# Substitutions in an antibody Fv against a Tautonia sigma 54 modulation protein

The target was the sigma 54 modulation protein / S30EA ribosomal protein from Tautonia, possibly a single domain of it: MRVVVRGVGVVVDRAIREHAGRRVGSALGRFGPRLGRVTLRLSIDGGSAVPGVRCGVTLGMPDGSVGVEDSGDEAFEAISRAVDRAGRALGREVDRRRAAI

The starting Fv was: VH: QVQLVESGAEVKKPGSSVKVSCKASGGAFLAYATSWVRQAPGRGLEWMGRFNPLLDAANYAQNFPGRVTITADKSTSTVYMELRSLTSDDTAVYYCARGSSSSDLGVWGQGTMVTVSS VL: AIRMTQSPSTLSASVGDRVTITCRASQTNKNRRAWYQQKPGKAPKLLIYDISTLQSGVPSRFSGSGSGTEFTLTISSLQPDDFATYYCQQKDSSGIITFGQGTRLEIK

This is the structural model for those sequences.
Amino acid sequence: MRVVVRGVGVVVDRAIREHAGRRVGSALGRFGPRLGRVTLRLSIDGGSAVPGVRCGVTLGMPDGSVGVEDSGDEAFEAISRAVDRAGRALGREVDRRRAAI
Amino acid sequence: QVQLVESGAEVKKPGSSVKVSCKASGGAFLAYATSWVRQAPGRGLEWMGRFNPLLDAANYAQNFPGRVTITADKSTSTVYMELRSLTSDDTAVYYCARGSSSSDLGVWGQGTMVTVSS
Amino acid sequence: AIRMTQSPSTLSASVGDRVTITCRASQTNKNRRAWYQQKPGKAPKLLIYDISTLQSGVPSRFSGSGSGTEFTLTISSLQPDDFATYYCQQKDSSGIITFGQGTRLEIK
Repeated sequence: MRVVVRGVGVVVDRAIREHAGRRVGSALGRFGPRLGRVTLRLSIDGGSAVPGVRCGVTLGMPDGSVGVEDSGDEAFEAISRAVDRAGRALGREVDRRRAAI
Repeated sequence: QVQLVESGAEVKKPGSSVKVSCKASGGAFLAYATSWVRQAPGRGLEWMGRFNPLLDAANYAQNFPGRVTITADKSTSTVYMELRSLTSDDTAVYYCARGSSSSDLGVWGQGTMVTVSS
Repeated sequence: AIRMTQSPSTLSASVGDRVTITCRASQTNKNRRAWYQQKPGKAPKLLIYDISTLQSGVPSRFSGSGSGTEFTLTISSLQPDDFATYYCQQKDSSGIITFGQGTRLEIK
């Protein structure tokens, strides 16, 4: 499992990358054998009256992908919220694929 | 390493205002929101609010309605906290603080003593 | 508004003791939680963030745990340097930070 963090208009330093790695490990580690690349994309959230940071998460798998997003008041929080949401979404997708067999 | 350096101690009269500065050195100023936390003598910590220079936006605690303004000057990497309509209950040490490994407050300024007396 | 109740308010202990400090929130799952140490005349120092992650440079005798409305700080073998005041902290979903009222850890 490889974690990539990119920013558009948001500074991504070493501390933010390390935070992303810890959160992905904590929330997604149980799915590690299924995951190739986990991509986090940070941007300024322009879709709210209150400014925030948006984090989009794409979970790459051999047989498809899962994408979610969430927002926070800064990059650390946006990452935490989006990665937690991704873990729940992946859990539902894994369950759905098992039921369809 | 990031250091936060605050302005010097102040003595103020009731009804006036105070503006404390917090200069960041090292690291990426735009990557982090800066919070202000105060502590009255012998008392606990009280979060006042935060400013995020990336978003050019502040959030405030509800227990300071209309009295606190937090701003920044990106060119000097400095965050300011202004507290208006001072009373003796505002006598405290005022800290600036920000994240380092998470949004939790890993880096702190040295504190600024503000004394409000007549 | 989230209320934070930290217990005990004062704790007397001896070097080598195991101590536990508890913080209880009036509501809420999924809030961010941290612990701070403060010595007289000094700024607070972050010990633990994300419930159980040690900040860099913090001794391994410190640990954190918890879920739901309760979370704890444990010092497994108290050292002389550990006599201080400890604060829990929570950040809610709207970004509001709240501190517990503090626990003063004194030498017995």

The site combined a hydrophobic patch (Val10, Val11, Ile44, Pro51 and their neighbours) with acidic Asp73 and Glu74 and the adjoining helix, which carries Ala75, Phe76 and Glu77. Every structure and binding outcome here was computed, not measured.

Binder residues are marked HC (heavy chain) or LC (light chain), and unmarked residues are the target's. Numbering is sequential along each chain. Each mutant was built on the incumbent, the best design up to that point.

## HC Tyr32Asp

The first mutant had aspartate in place of HC Tyr32, a CDR-H1 residue that hydrogen-bonded to Asp13 and packed against Phe76. The predicted effect was to weaken binding greatly, and no reliable pose emerged. A carboxylate probably sat badly so near Asp13.

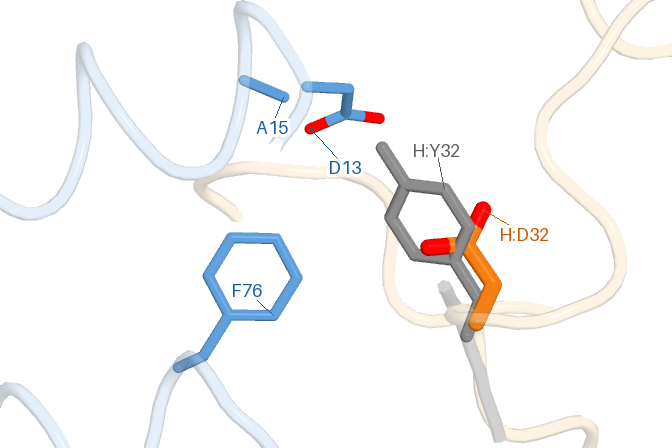
HC Tyr32Asp near Asp13, Ala15 and Phe76, with the old side chain gray, the new one orange and target residues blue. Dashes in these pictures mark polar contacts in a single prediction; the text goes by what most predictions agree on, which may be fewer bonds.

## HC Leu55Tyr, HC Ser102Arg and LC Ser93Tyr

Tyrosine went in place of HC Leu55, which rested on Ile44, Pro51 and Gly52. It came with arginine in place of HC Ser102, which grazed His19 and Phe76, and tyrosine in place of LC Ser93, which grazed Arg81. This mutant bound far worse in the prediction and had no dependable pose. Three larger side chains may have crowded the interface.

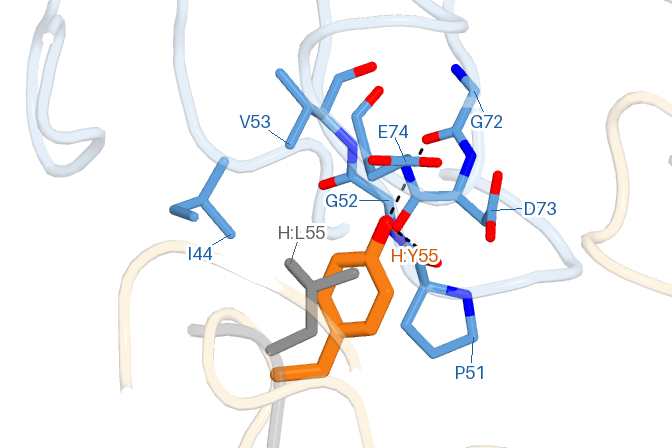
HC Leu55Tyr beside Ile44, Pro51, Gly52 and Val53.

## LC Tyr49Val

Valine went in place of LC Tyr49, a framework residue just reaching Arg22. The mutant was expected to bind less tightly than the incumbent. The valine made no lasting contact and the pose moved, adding contacts at HC Leu30 and HC Ala33 but breaking hydrogen bonds to Asp13 and Arg22. The tyrosine may have supported the neighbouring loops.

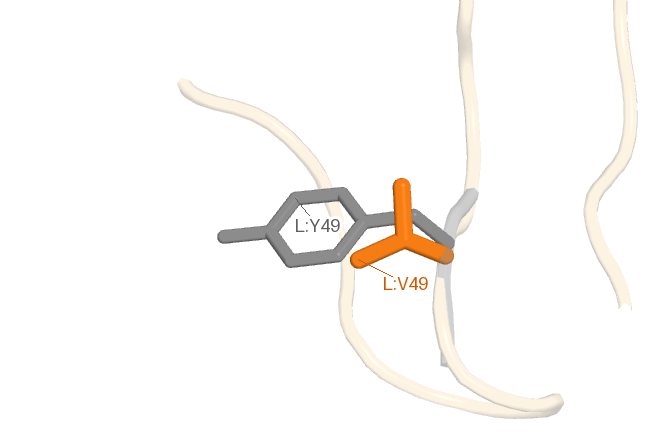
LC Tyr49Val, with no target residue close enough to draw.

## HC Leu55Asp, HC Ser101Tyr and HC Ser103Gly

This mutant put aspartate in place of HC Leu55 on the hydrophobic patch. In CDR-H3, it had tyrosine in place of HC Ser101, whose backbone bonded to Arg22, and glycine in place of HC Ser103, which lay against Glu74. With these made, the modelled grip was far looser and the pose uncertain. Burying a charge at HC position 55 was a plausible cause, though not isolated.

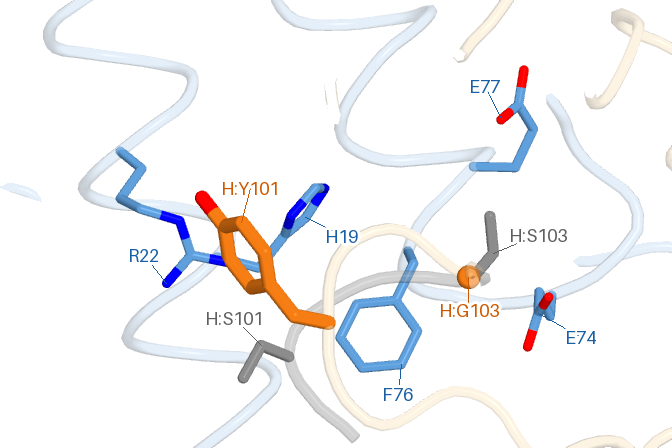
HC Ser101Tyr and HC Ser103Gly near His19, Arg22, Glu74, Phe76 and Glu77.

## HC Ala31Gly and HC Ser101Gly

Glycine went in place of both HC Ala31, which packed against Val11, and HC Ser101, the backbone partner of Arg22. Together they boosted predicted binding, and the mutant became the incumbent.

In a shifted pose, HC Gly31 made backbone-to-backbone hydrogen bonds with Ala75 and Phe76, while the backbones of HC Gly101 and HC Ala33 bonded to Glu74. HC Ala28 reached Phe76, and HC Tyr32 let go of Asp13. Removing side chains probably let the loops approach the start of the helix, where backbone NH groups are free to bond.

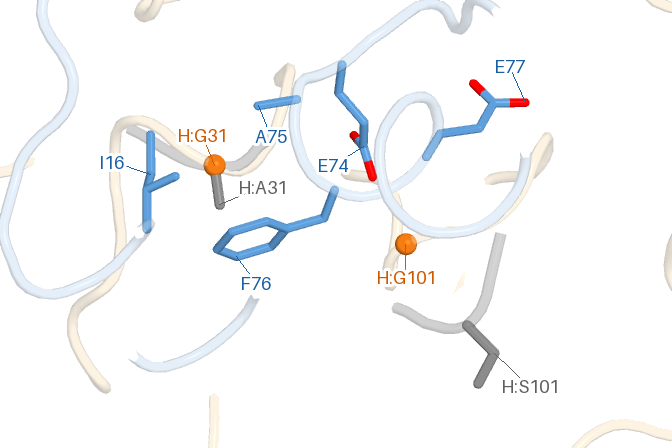
HC Ala31Gly and HC Ser101Gly near Ile16, Glu74, Ala75, Phe76 and Glu77.

## HC Leu55Trp and HC Ser100Arg

Next came tryptophan in place of HC Leu55, which now also touched Val53, and arginine in place of HC Ser100, which brushed Glu74. Their computed effect was to weaken binding sharply, leaving no credible pose. The indole may have been too large, but the arginine was equally suspect.

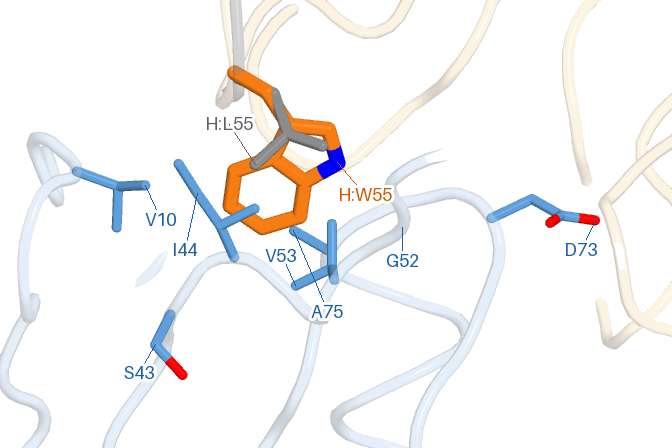
HC Leu55Trp near Val10, Ile44, Gly52 and Val53.

## HC Ala28Val, HC Ser100Arg and LC Ser94Arg

Valine went in place of HC Ala28, against Phe76. Arginine went in place of both HC Ser100 and LC Ser94, which lightly touched Glu74 and Val50 respectively. The mutant was predicted to bind far worse.

HC Val28 kept Phe76 and LC Arg94 leaned on Val50, but HC Arg100 found no steady partner, and the bond from HC Gly101 to Glu74 disappeared. Nearby acids apparently did not guarantee an arginine a salt bridge.

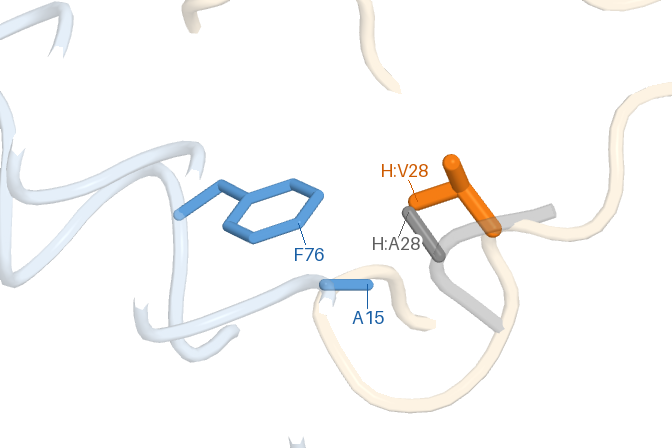
HC Ala28Val beside Ala15 and Phe76.

## HC Gly31Leu, HC Tyr32Asn and HC Ala33Arg

This mutant had leucine in place of HC Gly31, asparagine in place of HC Tyr32 and arginine in place of HC Ala33. The middle residue had packed against Phe76, while the outer two supplied backbone bonds to Glu74, Ala75 and Phe76. Binding was expected to be much less tight than the incumbent's, and no pose could be trusted. Bulk at HC positions 31 and 33 likely blocked the close approach.

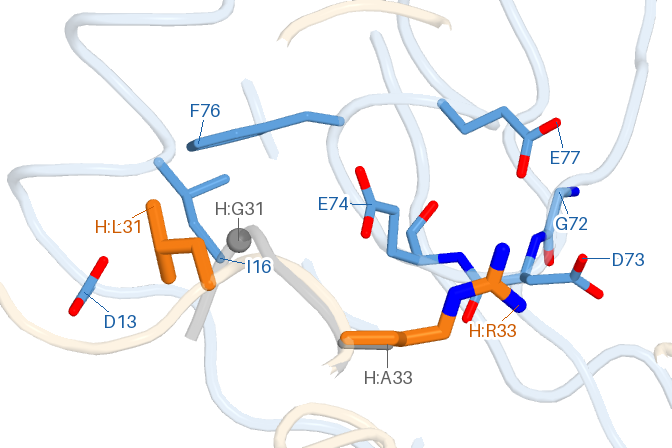
HC Gly31Leu and HC Ala33Arg near Asp13, Ile16, Asp73, Glu74 and Phe76.

## HC Ala28Val, HC Tyr32Trp and HC Ser102Asp

Valine in place of HC Ala28 and tryptophan in place of HC Tyr32 enlarged two partners of Phe76. Aspartate went in place of HC Ser102, which skimmed Glu74 and Glu77. So changed, the binder was predicted to grip far more loosely, with no clear pose. Crowding, repulsion from the glutamates, or both could have been responsible.

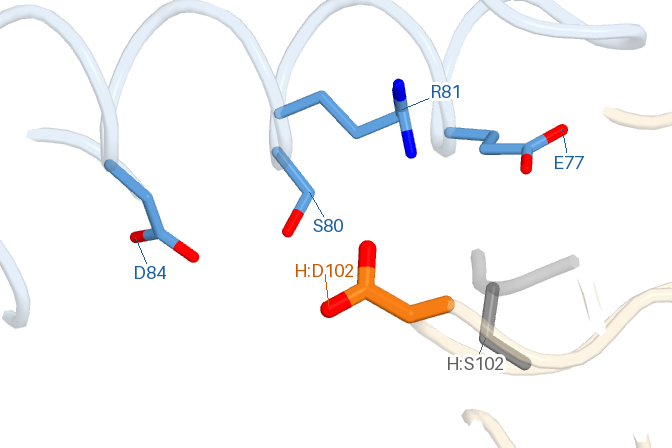
HC Ser102Asp near Glu77, Ser80, Arg81 and Asp84.

## HC Ser103Pro

Proline went in place of HC Ser103, by now only glancing off Glu77. This reduced predicted binding. The proline packed against Glu77 and Arg81, and LC Asp50 gained a salt bridge to Arg81, but HC Gly101 lost its bond to Glu74. The rigid ring may have reshaped CDR-H3.

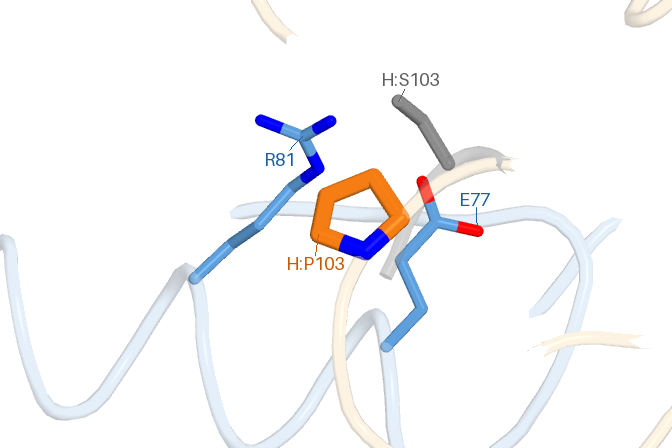
HC Ser103Pro beside Glu77 and Arg81.

## HC Tyr32Asn, HC Leu54Phe and HC Ser103Pro

Here asparagine went in place of HC Tyr32, against Phe76, and phenylalanine in place of HC Leu54, against Val10 and Val53. Proline again went in place of HC Ser103, near Glu77. The predicted effect was to strengthen binding, making this the incumbent.

HC Phe54 extended the packing to Ile16, Leu42 and Ala75. HC Asn32 hydrogen-bonded to Glu74, which also gained a salt bridge from HC Arg50, and HC Pro103 lay on Glu77. HC Gly101 again lost its bond, but fuller packing and new partners for Glu74 plausibly compensated. No single substitution could be credited.

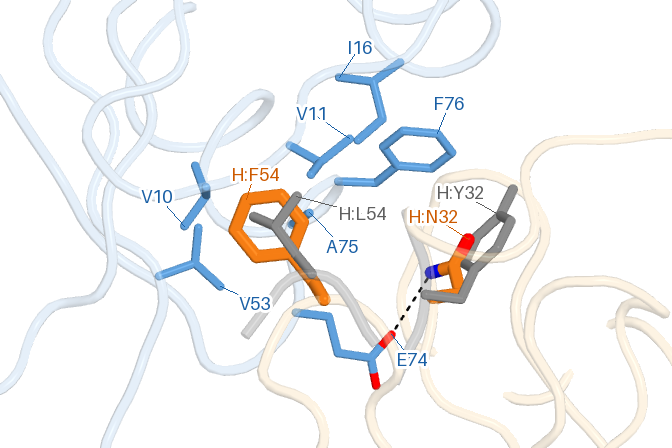
HC Leu54Phe and HC Tyr32Asn near Val10, Ile16, Val53, Glu74 and Ala75.

## HC Gly31Ser and HC Gly101Pro

Serine went in place of HC Gly31, the backbone partner of Ala75 and Phe76, and proline in place of HC Gly101, which grazed His19, Phe76 and Glu77. The mutant bound far worse in the model. HC Pro101 packed against Phe76, but HC Ser31 made only faint contacts and the backbone bonds were gone. Even a small side chain there may have been too much, though the proline could share the blame.

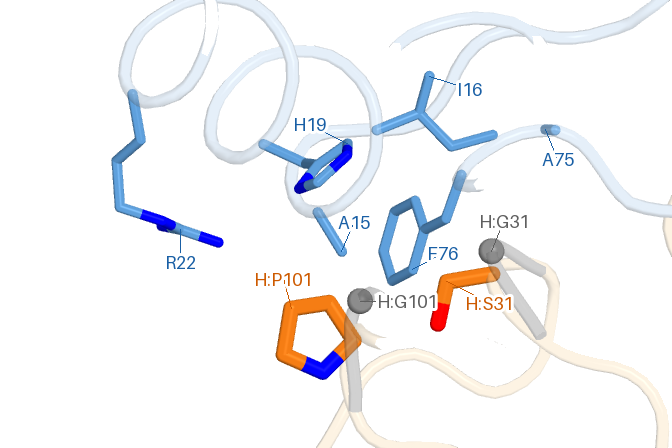
HC Gly31Ser and HC Gly101Pro near Ile16, His19, Ala75 and Phe76.

## HC Ala28Ser

Serine went in place of HC Ala28, which touched Ala15 and Phe76. The mutant was expected to bind about as well as the incumbent, which stayed. Serine kept both contacts, so its hydroxyl seemed tolerated but unused.

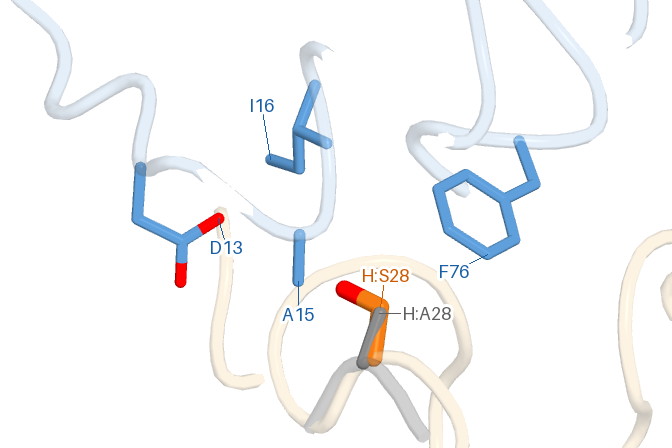
HC Ala28Ser beside Ala15 and Phe76.

## HC Asn32Val, HC Arg50Phe and HC Phe54Met

This mutant had valine in place of HC Asn32, which bonded to Glu74, and phenylalanine in place of HC Arg50, which bridged Asp73 and Glu74. Methionine went in place of HC Phe54 on the hydrophobic patch. With all three, the predicted grip was much looser.

HC Val32 merely packed against Glu74 and Phe76, HC Phe50 scarcely reached Asp73, and HC Met54 missed Ile16 and Leu42. Stripping polar partners from the acids while shrinking the hydrophobic contact probably explained the loss.

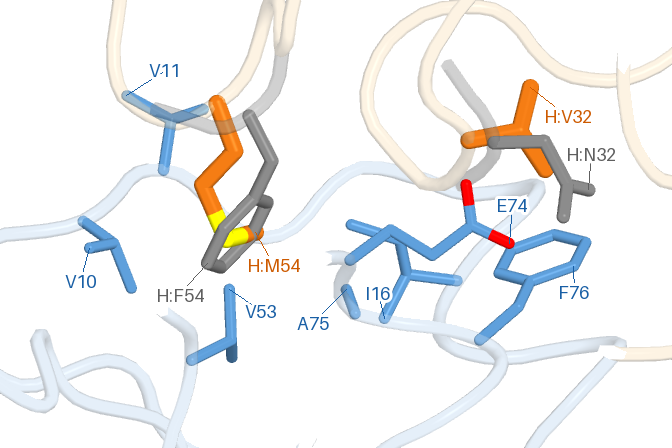
HC Phe54Met and HC Asn32Val near Val10, Ile16, Val53, Glu74 and Phe76.

## LC Gly95Leu

Leucine went in place of LC Gly95, a CDR-L3 residue just touching Asp73. It boosted predicted binding and was carried forward. The leucine packed against Val50 and Asp73, and HC Leu55 regained Pro51. The added packing seemingly outweighed the lost salt bridges from HC Arg50 to Asp73 and from LC Lys91 to Glu74, perhaps because each acid kept a positive partner.

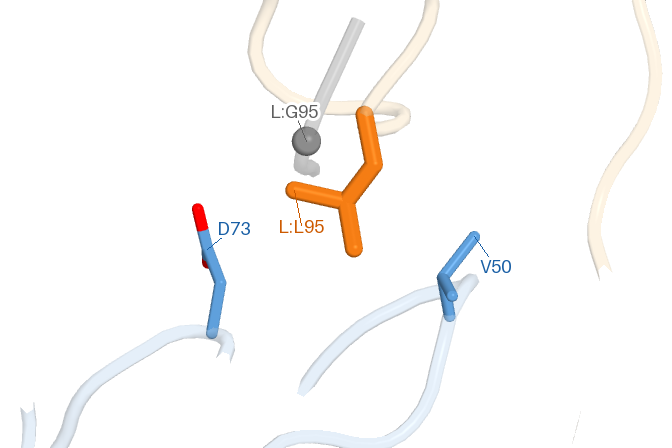
LC Gly95Leu beside Val50 and Asp73.

## HC Ala33Gln

Glutamine went in place of HC Ala33, which packed against Glu74 and bonded to it through the backbone. The computed effect was to weaken binding severely, with no convincing pose. There was probably no room for a longer side chain.

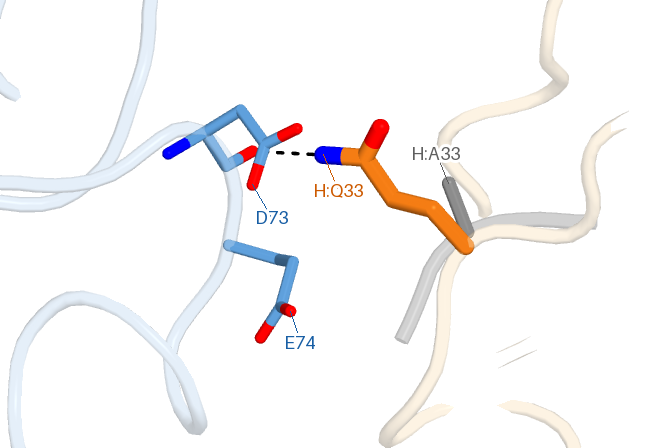
HC Ala33Gln beside Asp73 and Glu74.

## What the predictions favored

The best design carried HC Gly31, HC Asn32, HC Phe54, HC Gly101, HC Pro103 and LC Leu95. It had a confidently modelled interface and was predicted to bind far better than the starting Fv.

Its sequence was: VH: QVQLVESGAEVKKPGSSVKVSCKASGGAFLGNATSWVRQAPGRGLEWMGRFNPFLDAANYAQNFPGRVTITADKSTSTVYMELRSLTSDDTAVYYCARGSGSPDLGVWGQGTMVTVSS VL: AIRMTQSPSTLSASVGDRVTITCRASQTNKNRRAWYQQKPGKAPKLLIYDISTLQSGVPSRFSGSGSGTEFTLTISSLQPDDFATYYCQQKDSSLIITFGQGTRLEIK

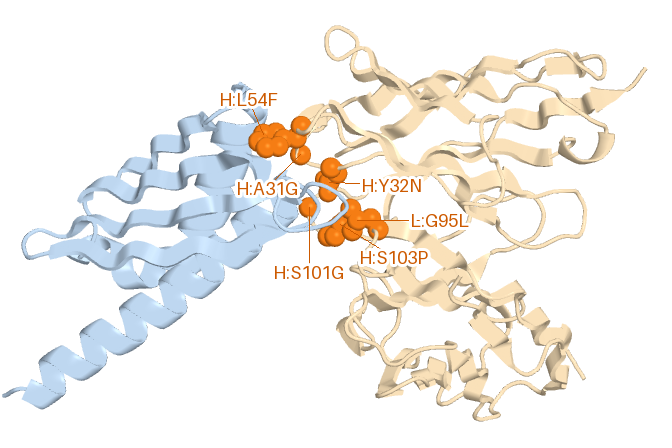
The final complex, with the target pale blue, the binder pale orange and the side chains changed from the start as orange spheres.

The predictions favored a compact CDR-H1, with glycine at HC 31 and alanine at HC 33 bringing backbone against Glu74, Ala75 and Phe76. Alanine or serine served at HC 28. The acids were best met by polar partners: HC Asn32 and HC Arg50 for Glu74, LC Lys91 and HC Asn52 for Asp73 (the latter through its backbone), and LC Arg32 for Glu77. The hydrophobic surface from Val10 to Val50 and Val53 suited HC Phe54, HC Leu55 and LC Leu95.

The things to avoid were longer side chains at HC 31 and 33 and aspartate at HC 32. Every mutant that replaced HC Leu55 or added arginine to CDR-H3 also fared badly, though always alongside other substitutions. LC Tyr49 was worth keeping despite its slight contact, and HC Pro103 was favored only in combination.